# Designing a minibinder for a polyphosphate polymerase domain

The binder covers a broad surface of its target, a polyphosphate polymerase domain-containing protein from Bacillota. That surface includes exposed strand edges, a hydrophobic patch beside a helix, and a sheet face rich in lysine and arginine. The 66-residue binder meets it with two strands, two helices and an acidic tail.

Target sequence: MSKNKNIFQRKEKKYRLSLDQFEDLFKELLFYMEQDKCGMQTISSLYYDTDDFQLIQKSIEKPIYREKFRIRSYGIPTATDMIFLELKKKFEGVVYKRRVSLSLVEATTYLSSTNIPLENNQIMQEIDWFYSRHQLTPKVLIAYDRIALFGKEDLDFRIPLISKCVGELQT

Starting binder: MFRRQHFVELDTSSPLADEFDRIISRYATVIDPDGNVDLDDYAIQAYLLGSEEKVVVDPNDSWDDD

Co-folded model of the target and the binder:
């Protein structure tokens, strides 16, 4: 079972901005909040799905049970950099999030070949079961920069800013 | 590739939420007033539909807690 974020219900209000609005808001937030110079992360998520996108279509239909699978990396990974295989399950409104860390080359080798797991742990067994039940290939890459601000008067208060979010279809 | 998008998220359970909602709302358009949008799903749907304007929102699917 991964960290304390495996089972939760949390609501976050979401706002869309133009670039100019983003820059203006960022300037104003800095009167109240701080950013570490090393606090910006480039986040990349490669979503796996069937050829006809059954996983995302099923998720939209709001079924009792749904699952999504992605490779998530922080920064642009090289073959030996550690990344995450992430499986998100939702059953009757409850979210179960599973994550394992592998090098990029280990993960892509596992996902592109005979599917022999490099680690033998419970989370990897769940991923292996899920992956073997579907004909999954990489379909959509989502990438963005995430900037975390925290309150000057309350360090536990955080506002994530998401900038330069783009998507790219994988073939 | 579609146009680059920018977002801000606000935890509505925070005691500071009302104050910062007021600040953020001066600049931004709310896309999920009830806190149910998964931003990755939003971006995926916008890309697959070829338009930022055709996003299908799943109010019960929360993915982004990173």
């Amino acid at each position: 079972m991964s960290k304390n974020k495996n089972i939760f219900q949390r609501k976050e209000k979401k706002y869309r901005l133009s670039l100019d609005q983003f820059e203006d808001l960022f300037k104003e937030l800095l009167f109240y909040m701080e950013q570490d110079k090393c606090g910006m992360q480039t986040i990349s998520s490669l979503y796996y799905d069937t050829d006809d996108f059954q996983l995302i279509q099923k998720s939209i239909e709001k079924p009792i049970y749904r699952e999504k699978f992605r490779i998530r990396s922080y920064g642009i990974p090289t073959a030996t950099d550690m990344i995450f295989l992430e499986l998100k399950k939702k059953f009757e409104g409850v979210v179960y999030k599973r994550r394992v860390s592998l090098s990029l080359v280990e993960a892509t080798t596992y996902l592109s070949s005979t599917n022999i797991p490099l680690e033998n742990n419970q989370i990897m067994q769940e991923i292996d079961w899920f992956y073997s039940r579907h004909q999954l290939t990489p379909k959509v890459l989502i990438a963005y920069d995430r900037i975390a601000l925290f309150g000057k008067e309350d360090l536990d208060f955080r506002i994530p800013l998401i900038s330069k979010c783009v998507g790219e279809l994988q073939t | 590739m579609f146009r680059r998008q920018h977002f801000v998220e606000l935890d509505t359970s925070s005691p500071l939420a009302d104050e910062f909602d007021r600040i953020i709302s001066r600049y931004a358009t709310v896309i999920d007033p009830d806190g149910n949008v998964d931003l990755d799903d939003y971006a995926i749907q916008a890309y697959l539909l070829g338009s930022e304007e055709k996003v299908v929102v799943d109010p019960n699917d929360s993915w982004d807690d990173d």

All structures here, and all gains, losses and ties, are computed rather than measured. Each design changes the current lead, the best binder so far, and is compared with it.

1. What does Q5→F do in the binder's first strand? Prediction: The design ranks better and becomes the current lead. Phenylalanine keeps glutamine's backbone hydrogen bonds to target K164 and C165 and adds contact with target R16. A ring lying against the long arginine side chain plausibly explains the gain.

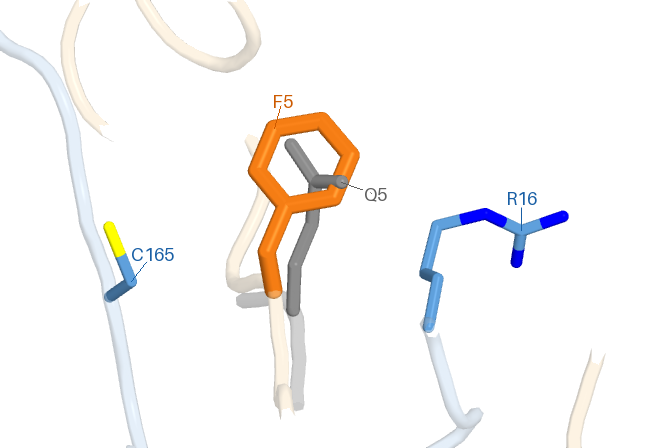
Q5→F near target R16 and C165, with the old side chain gray, the new one orange and target residues blue. Only one of the repeated predictions is pictured each time, with dashes for its possible hydrogen bonds; the text counts only contacts that most of the models share.

2. How does F20→L/Y27→L/D41→E/D65→V fare? Prediction: The effect is strongly negative. In the first helix, binder L20 loses the ring's contacts with target L29, M33 and I159, while binder L27 cannot make tyrosine's hydrogen bond to target E28. Binder E41 trades a salt bridge with target K68 for a hydrogen bond to target S59, and position 65 has little contact to lose. Removing two rings may be the main cost, though neither change is isolated.

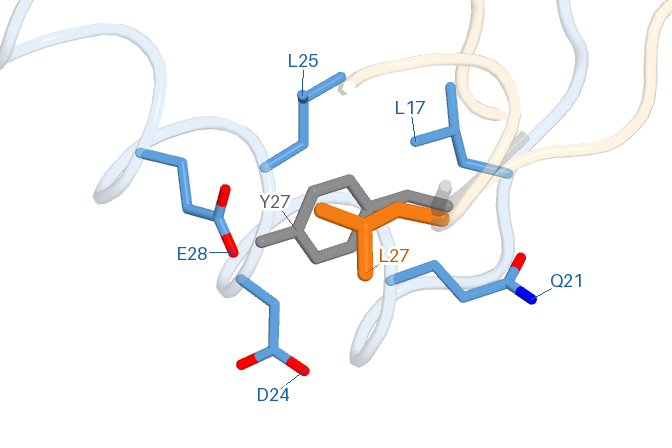
Y27→L beside target Q21, D24, L25 and E28.

3. Does E19→F in the first helix matter? Prediction: It ranks about the same and is not kept. Glutamate has no steady partner, whereas phenylalanine reaches target Y32. An added aromatic contact does not guarantee a gain.

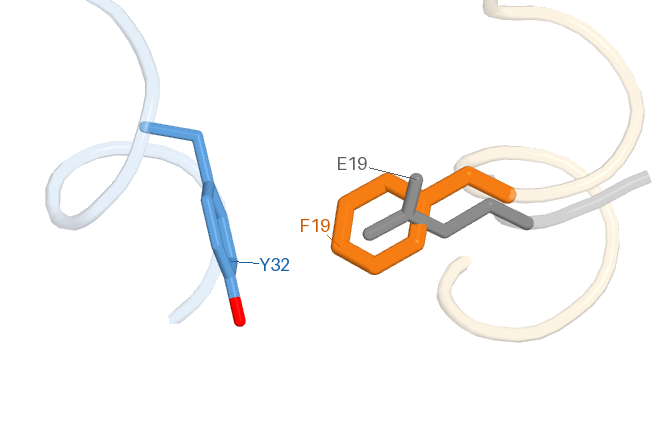
E19→F beside target Y32.

4. What follows from H6→F/L10→A/D41→E? Prediction: The effect is positive, and all three changes enter the current lead. Like histidine, binder F6 sits against target L17, L19 and F22, a nonpolar group that probably suits phenylalanine better. Binder A10 keeps its backbone bond to target K13 but gives up target Y15 and F157. Binder E41 retains the salt bridge to target K68 and leaves target I56. The credit belongs to the combination.

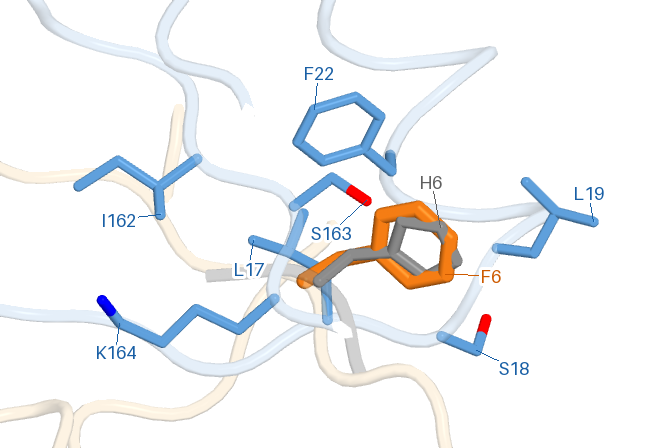
H6→F among target L17, L19, F22 and S163.

5. How does I44→M in the second helix compare? Prediction: It ranks worse. Methionine still meets target Y47, V140 and I142 but loses target I56. Branched isoleucine seems to fill this hydrophobic site better than a flexible, unbranched chain.

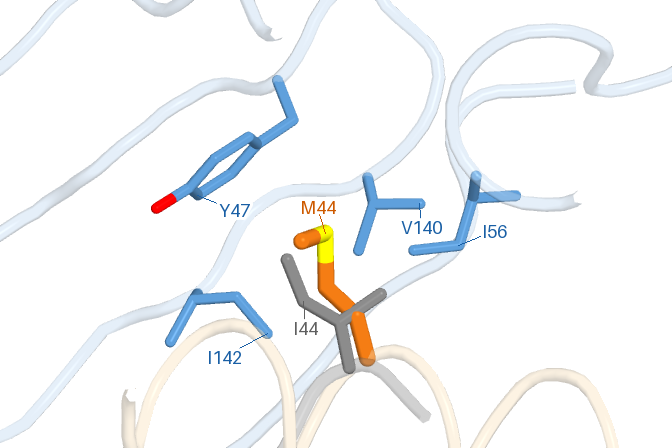
I44→M with target Y47, I56, V140 and I142.

6. What about T12→S in the loop after the first strand? Prediction: The change is harmless, but the current lead stays. Serine preserves the hydrogen bonds to the backbone of target K11. Contact with target K13 disappears along with threonine's methyl group, apparently at little cost.

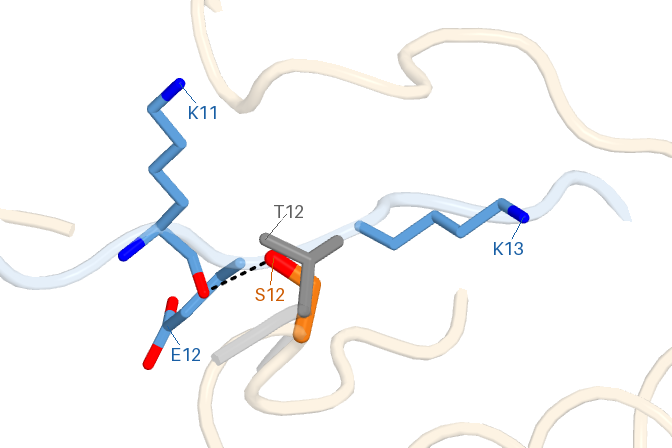
T12→S alongside target K11, E12 and K13.

7. Where does F20→Y/D38→N/D64→K rank? Prediction: It is roughly level with the current lead and is not adopted. Tyrosine retains phenylalanine's contacts with target L29, Y32, M33, F157 and I159, suggesting that either ring fits. Binder loop positions 38 and 64 only graze the target before and after, which may explain why their charges matter little.

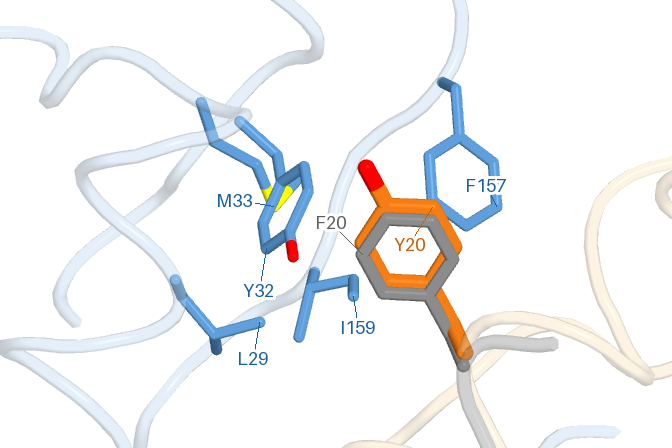
F20→Y amid target L29, Y32, M33, F157 and I159.

8. What happens with R4→Y/F7→I/Y27→K? Prediction: Computed binding is much weaker. Binder Y4 touches target K164 but lacks arginine's hydrogen bond to target S163. Binder I7 gains a backbone bond to target Y15 while losing target R16, I162 and K164. Binder K27 replaces the ring with salt bridges to target D24 and E28. Lost backbone bonds at binder R3 and F5 suggest loosened strand pairing.

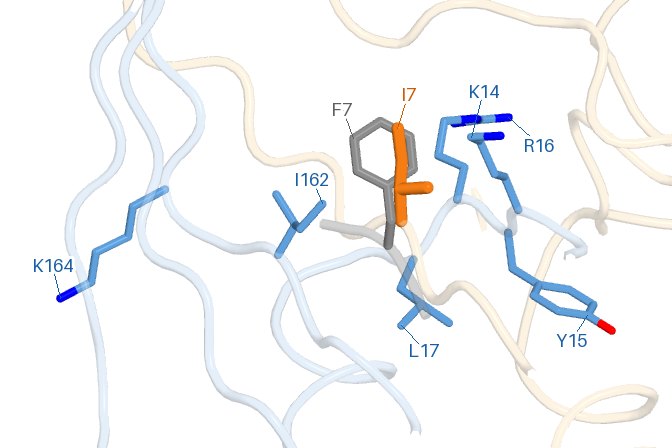
F7→I near target Y15, R16, I162 and K164.

9. What is the effect of F2→Y/F7→Q/D58→E? Prediction: The design ranks far worse. In the current lead, binder F2 covers target C165 to G167, binder F7 lies against target R16 and I162, and binder D58 pairs with target R66 and K90. The altered binder cannot be placed reliably, so no new contacts are available to explain the drop.

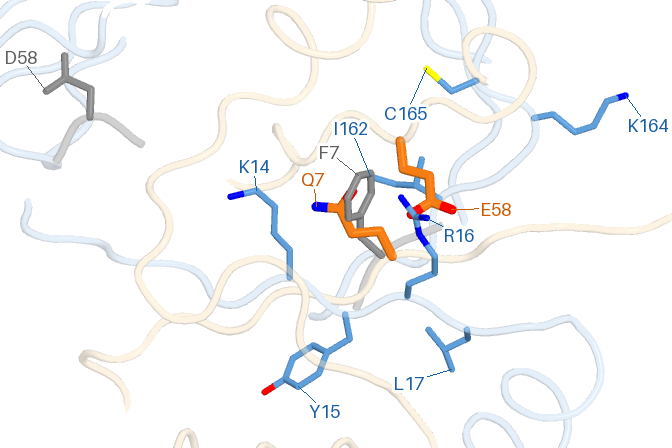
F7→Q/D58→E, shown with target R16, I162, K164 and C165.

10. How does the binder respond to F2→L/F20→M/D40→E? Prediction: The set is very harmful. Binder L2 shifts from target C165, V166 and G167 to target E168, and binder M20 loses target L29 and M33. In the second helix, E40 adds hydrogen bonds to target S45 and Y144 but drops the salt bridge to target K164. The new polar contacts may not repay the lost aromatic packing.

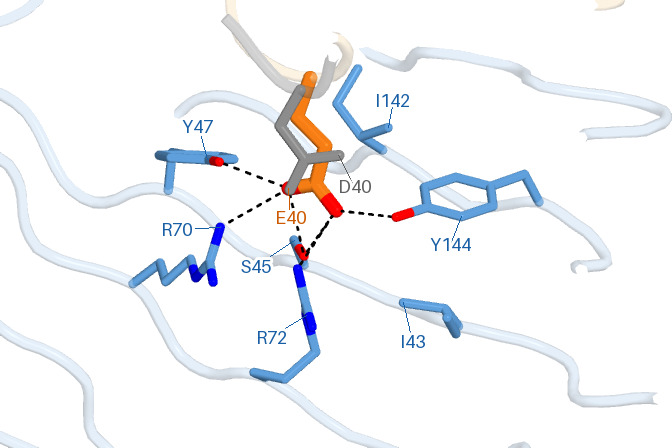
D40→E with target S45, Y47, R70, R72 and Y144.

11. What does R4→I/F20→Y/L49→M bring? Prediction: The effect is large and negative. Binder I4 touches target K164 and V166 instead of hydrogen bonding to target S163, and binder R3 loses its backbone bond to target V166. Binder M49 only brushes target I60, where leucine rests firmly. Binder Y20 keeps its contacts and is tolerated in design 7, so suspicion falls on the other two changes.

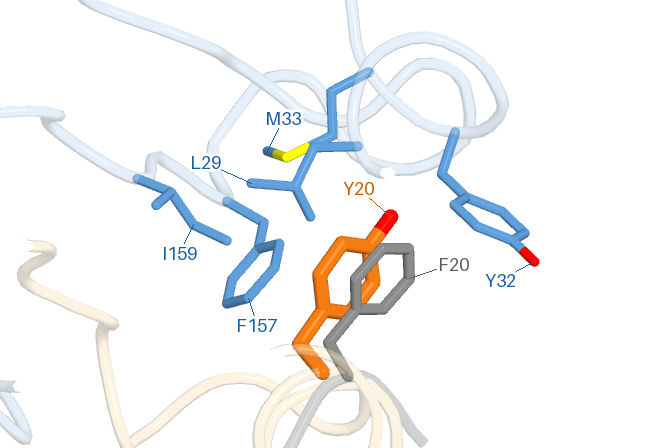
F20→Y facing target L29, Y32, M33, F157 and I159.

12. How does F6→W/I31→M/P59→T/D61→W turn out? Prediction: It ranks far below the current lead. Binder W6 reaches additional target residues, including I147 and L161, but M31 in the binder's second strand loses target R16. In the tail, T59 loses a backbone bond to target K90, and W61 forfeits salt bridges to target R66, K68 and K88. Removing an acid from this basic cluster is a likely contributor.

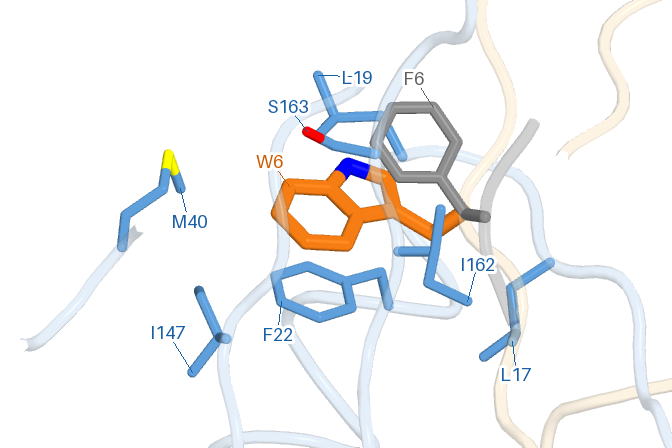
F6→W among target L17, L19, F22 and I147.

13. What comes of E52→W, just past the second helix? Prediction: Modelled binding is far weaker. Tryptophan contacts target V166 in place of glutamate's salt bridge to target R16, and binder R3 and R4 lose their hydrogen bonds to the target. Both the missing charge and the added bulk could be responsible.

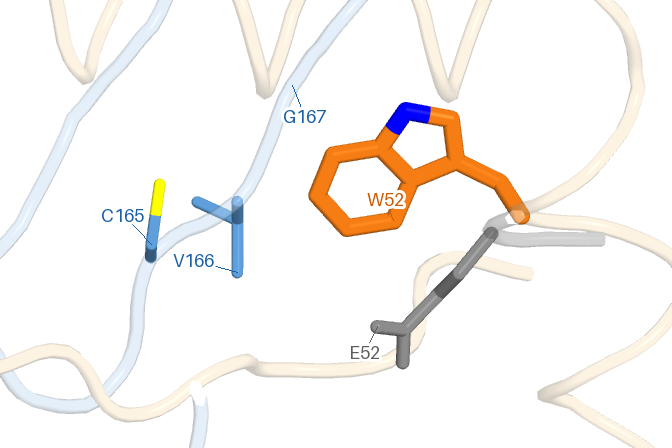
E52→W near target C165, V166 and G167, with the old binder overlaid on the new pose.

14. Does D58→Y in the tail make a difference? Prediction: It is strongly harmful. Aspartate forms salt bridges with target R66 and K90, whereas tyrosine finds no lasting partner and the binder's pose shifts. This single change suggests that the acid helps anchor the tail.

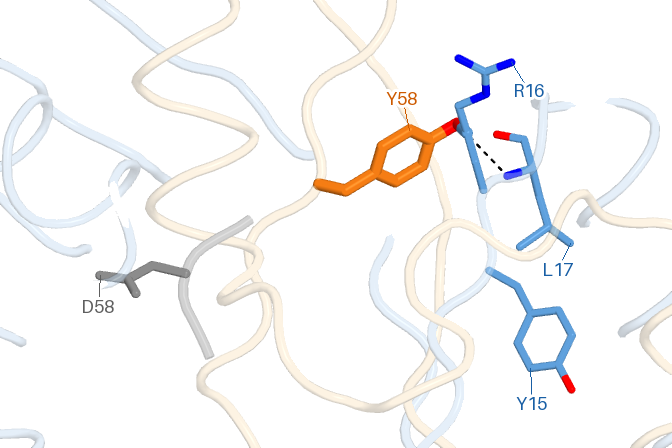
D58→Y, with target Y15, R16 and L17 drawn and the old binder overlaid on the new pose.

15. How does L48→Y in the second helix rank? Prediction: It ranks far worse. Leucine nestles against target F53 and I56. Tyrosine instead meets target V140, G167 and L169 and hydrogen bonds to the nearby backbone, while binder R3 and R4 lose their bonds. The larger residue may fit leucine's site poorly and disturb the first strand.

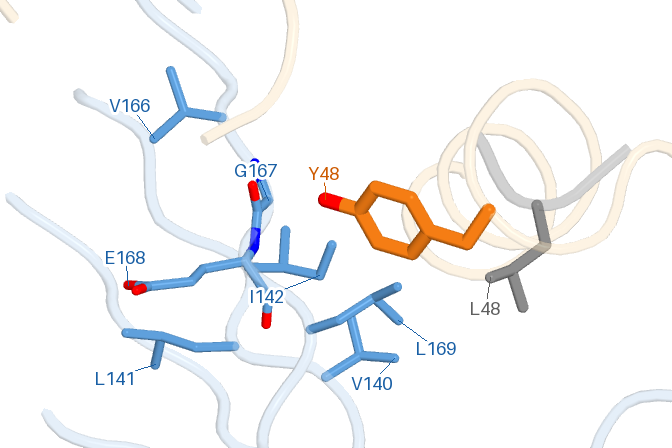
L48→Y near target V140, G167, E168 and L169.

16. What results from F5→W/V8→T/Y27→R/N36→S? Prediction: Expected binding is much weaker. In the current lead, binder F5 meets target R16 and V166, and binder V8 meets target Y15, L17 and L161. Binder Y27 lies along the target helix, and binder N36 hydrogen bonds to target K11. The new complex is too uncertain to show which change matters.

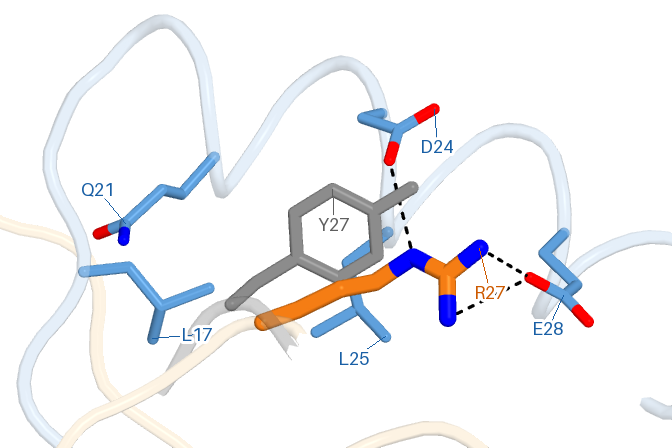
Y27→R with target Q21, D24, L25 and E28.

17. What does R3→P/E9→G/D38→S/D58→A do? Prediction: The effect is strongly negative. Binder P3, lacking an amide hydrogen, loses the backbone bond to target V166, and flexible binder G9 loses the one to target P160. Binder S38 gains a hydrogen bond to target K68, but binder A58 abandons target R66 and K90. Damage to both strand pairing and charge pairing probably contributes.

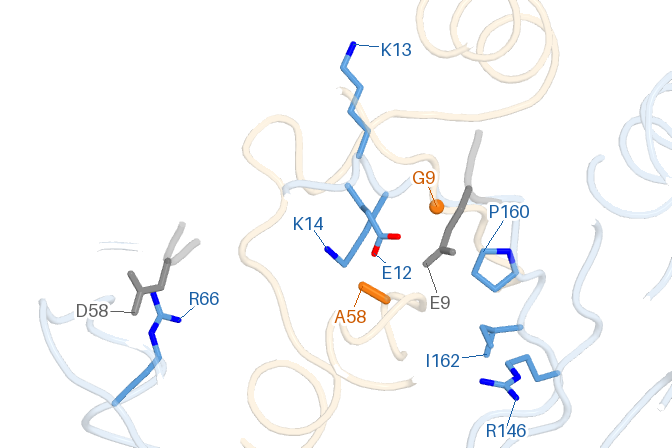
E9→G/D58→A with target E12, K14, R66, P160 and I162.

18. How does V8→A/E19→F/D32→S/V57→L fare? Prediction: The combination is helpful and becomes the current lead. Binder A8 holds on to target Y15 but releases target L17 and L161, and binder F19 adds contact with target Y32. Binder S32 keeps the backbone bond to target K14 without the salt bridge, while position 57 still only skims target K62. Elsewhere, binder I24 reaches target I159 and binder D38 pairs with target K88. E19→F alone is neutral in design 3, and the contacts single out no cause.

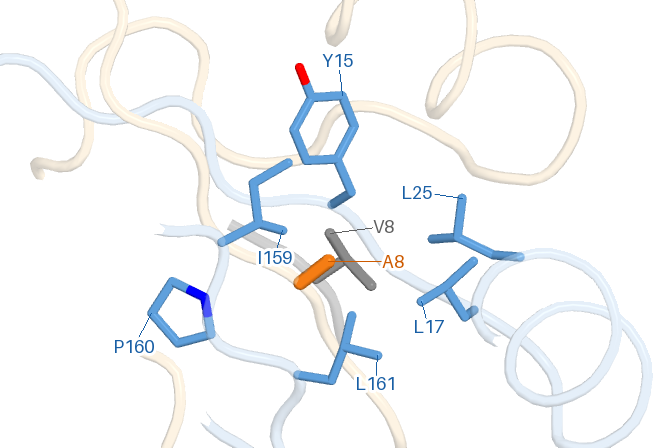
V8→A near target Y15, L17, I159 and L161.

Design 18 is the best overall and ranks far better than the start. It carries Q5→F/H6→F/V8→A/L10→A/E19→F/D32→S/D41→E/V57→L.

Final binder: MFRRFFFAEADTSSPLADFFDRIISRYATVISPDGNVDLDEYAIQAYLLGSEEKVVLDPNDSWDDD

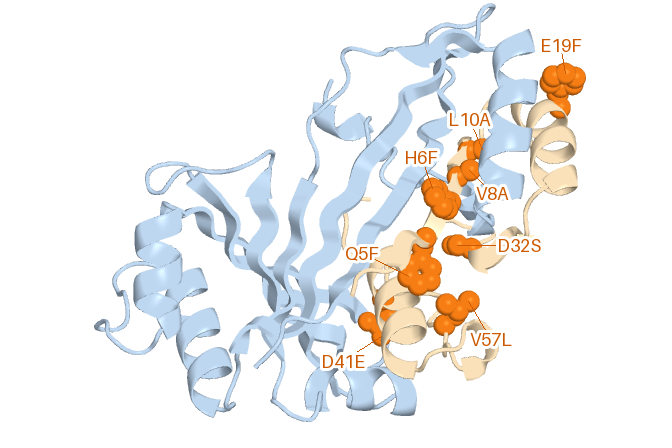
The whole final complex, with the target pale blue, the binder pale orange and side chains that differ from the start as orange spheres.

Against this target, the predictions favor a binder that pairs its backbone with the exposed strand edges through positions 3 to 10 and 29 to 32. They favor phenylalanine at binder positions 5, 6 and 7, although only position 5 is tested alone, and accept alanine at 8 and 10. In the helices, the preferred designs have aromatic rings at 20 and 27, isoleucine at 44 and leucine at 48. The target's lysines and arginines are met by acids at binder positions 40, 41, 52, 58 and 61, with the clearest evidence for 52 and 58.

The predictions argue against bulky aromatics at 48, 52 and 58. Less directly, because those changes come in groups, they also disfavor removing the rings at 7, 20 and 27, replacing binder F2 or R4, and putting proline or glycine in the first strand.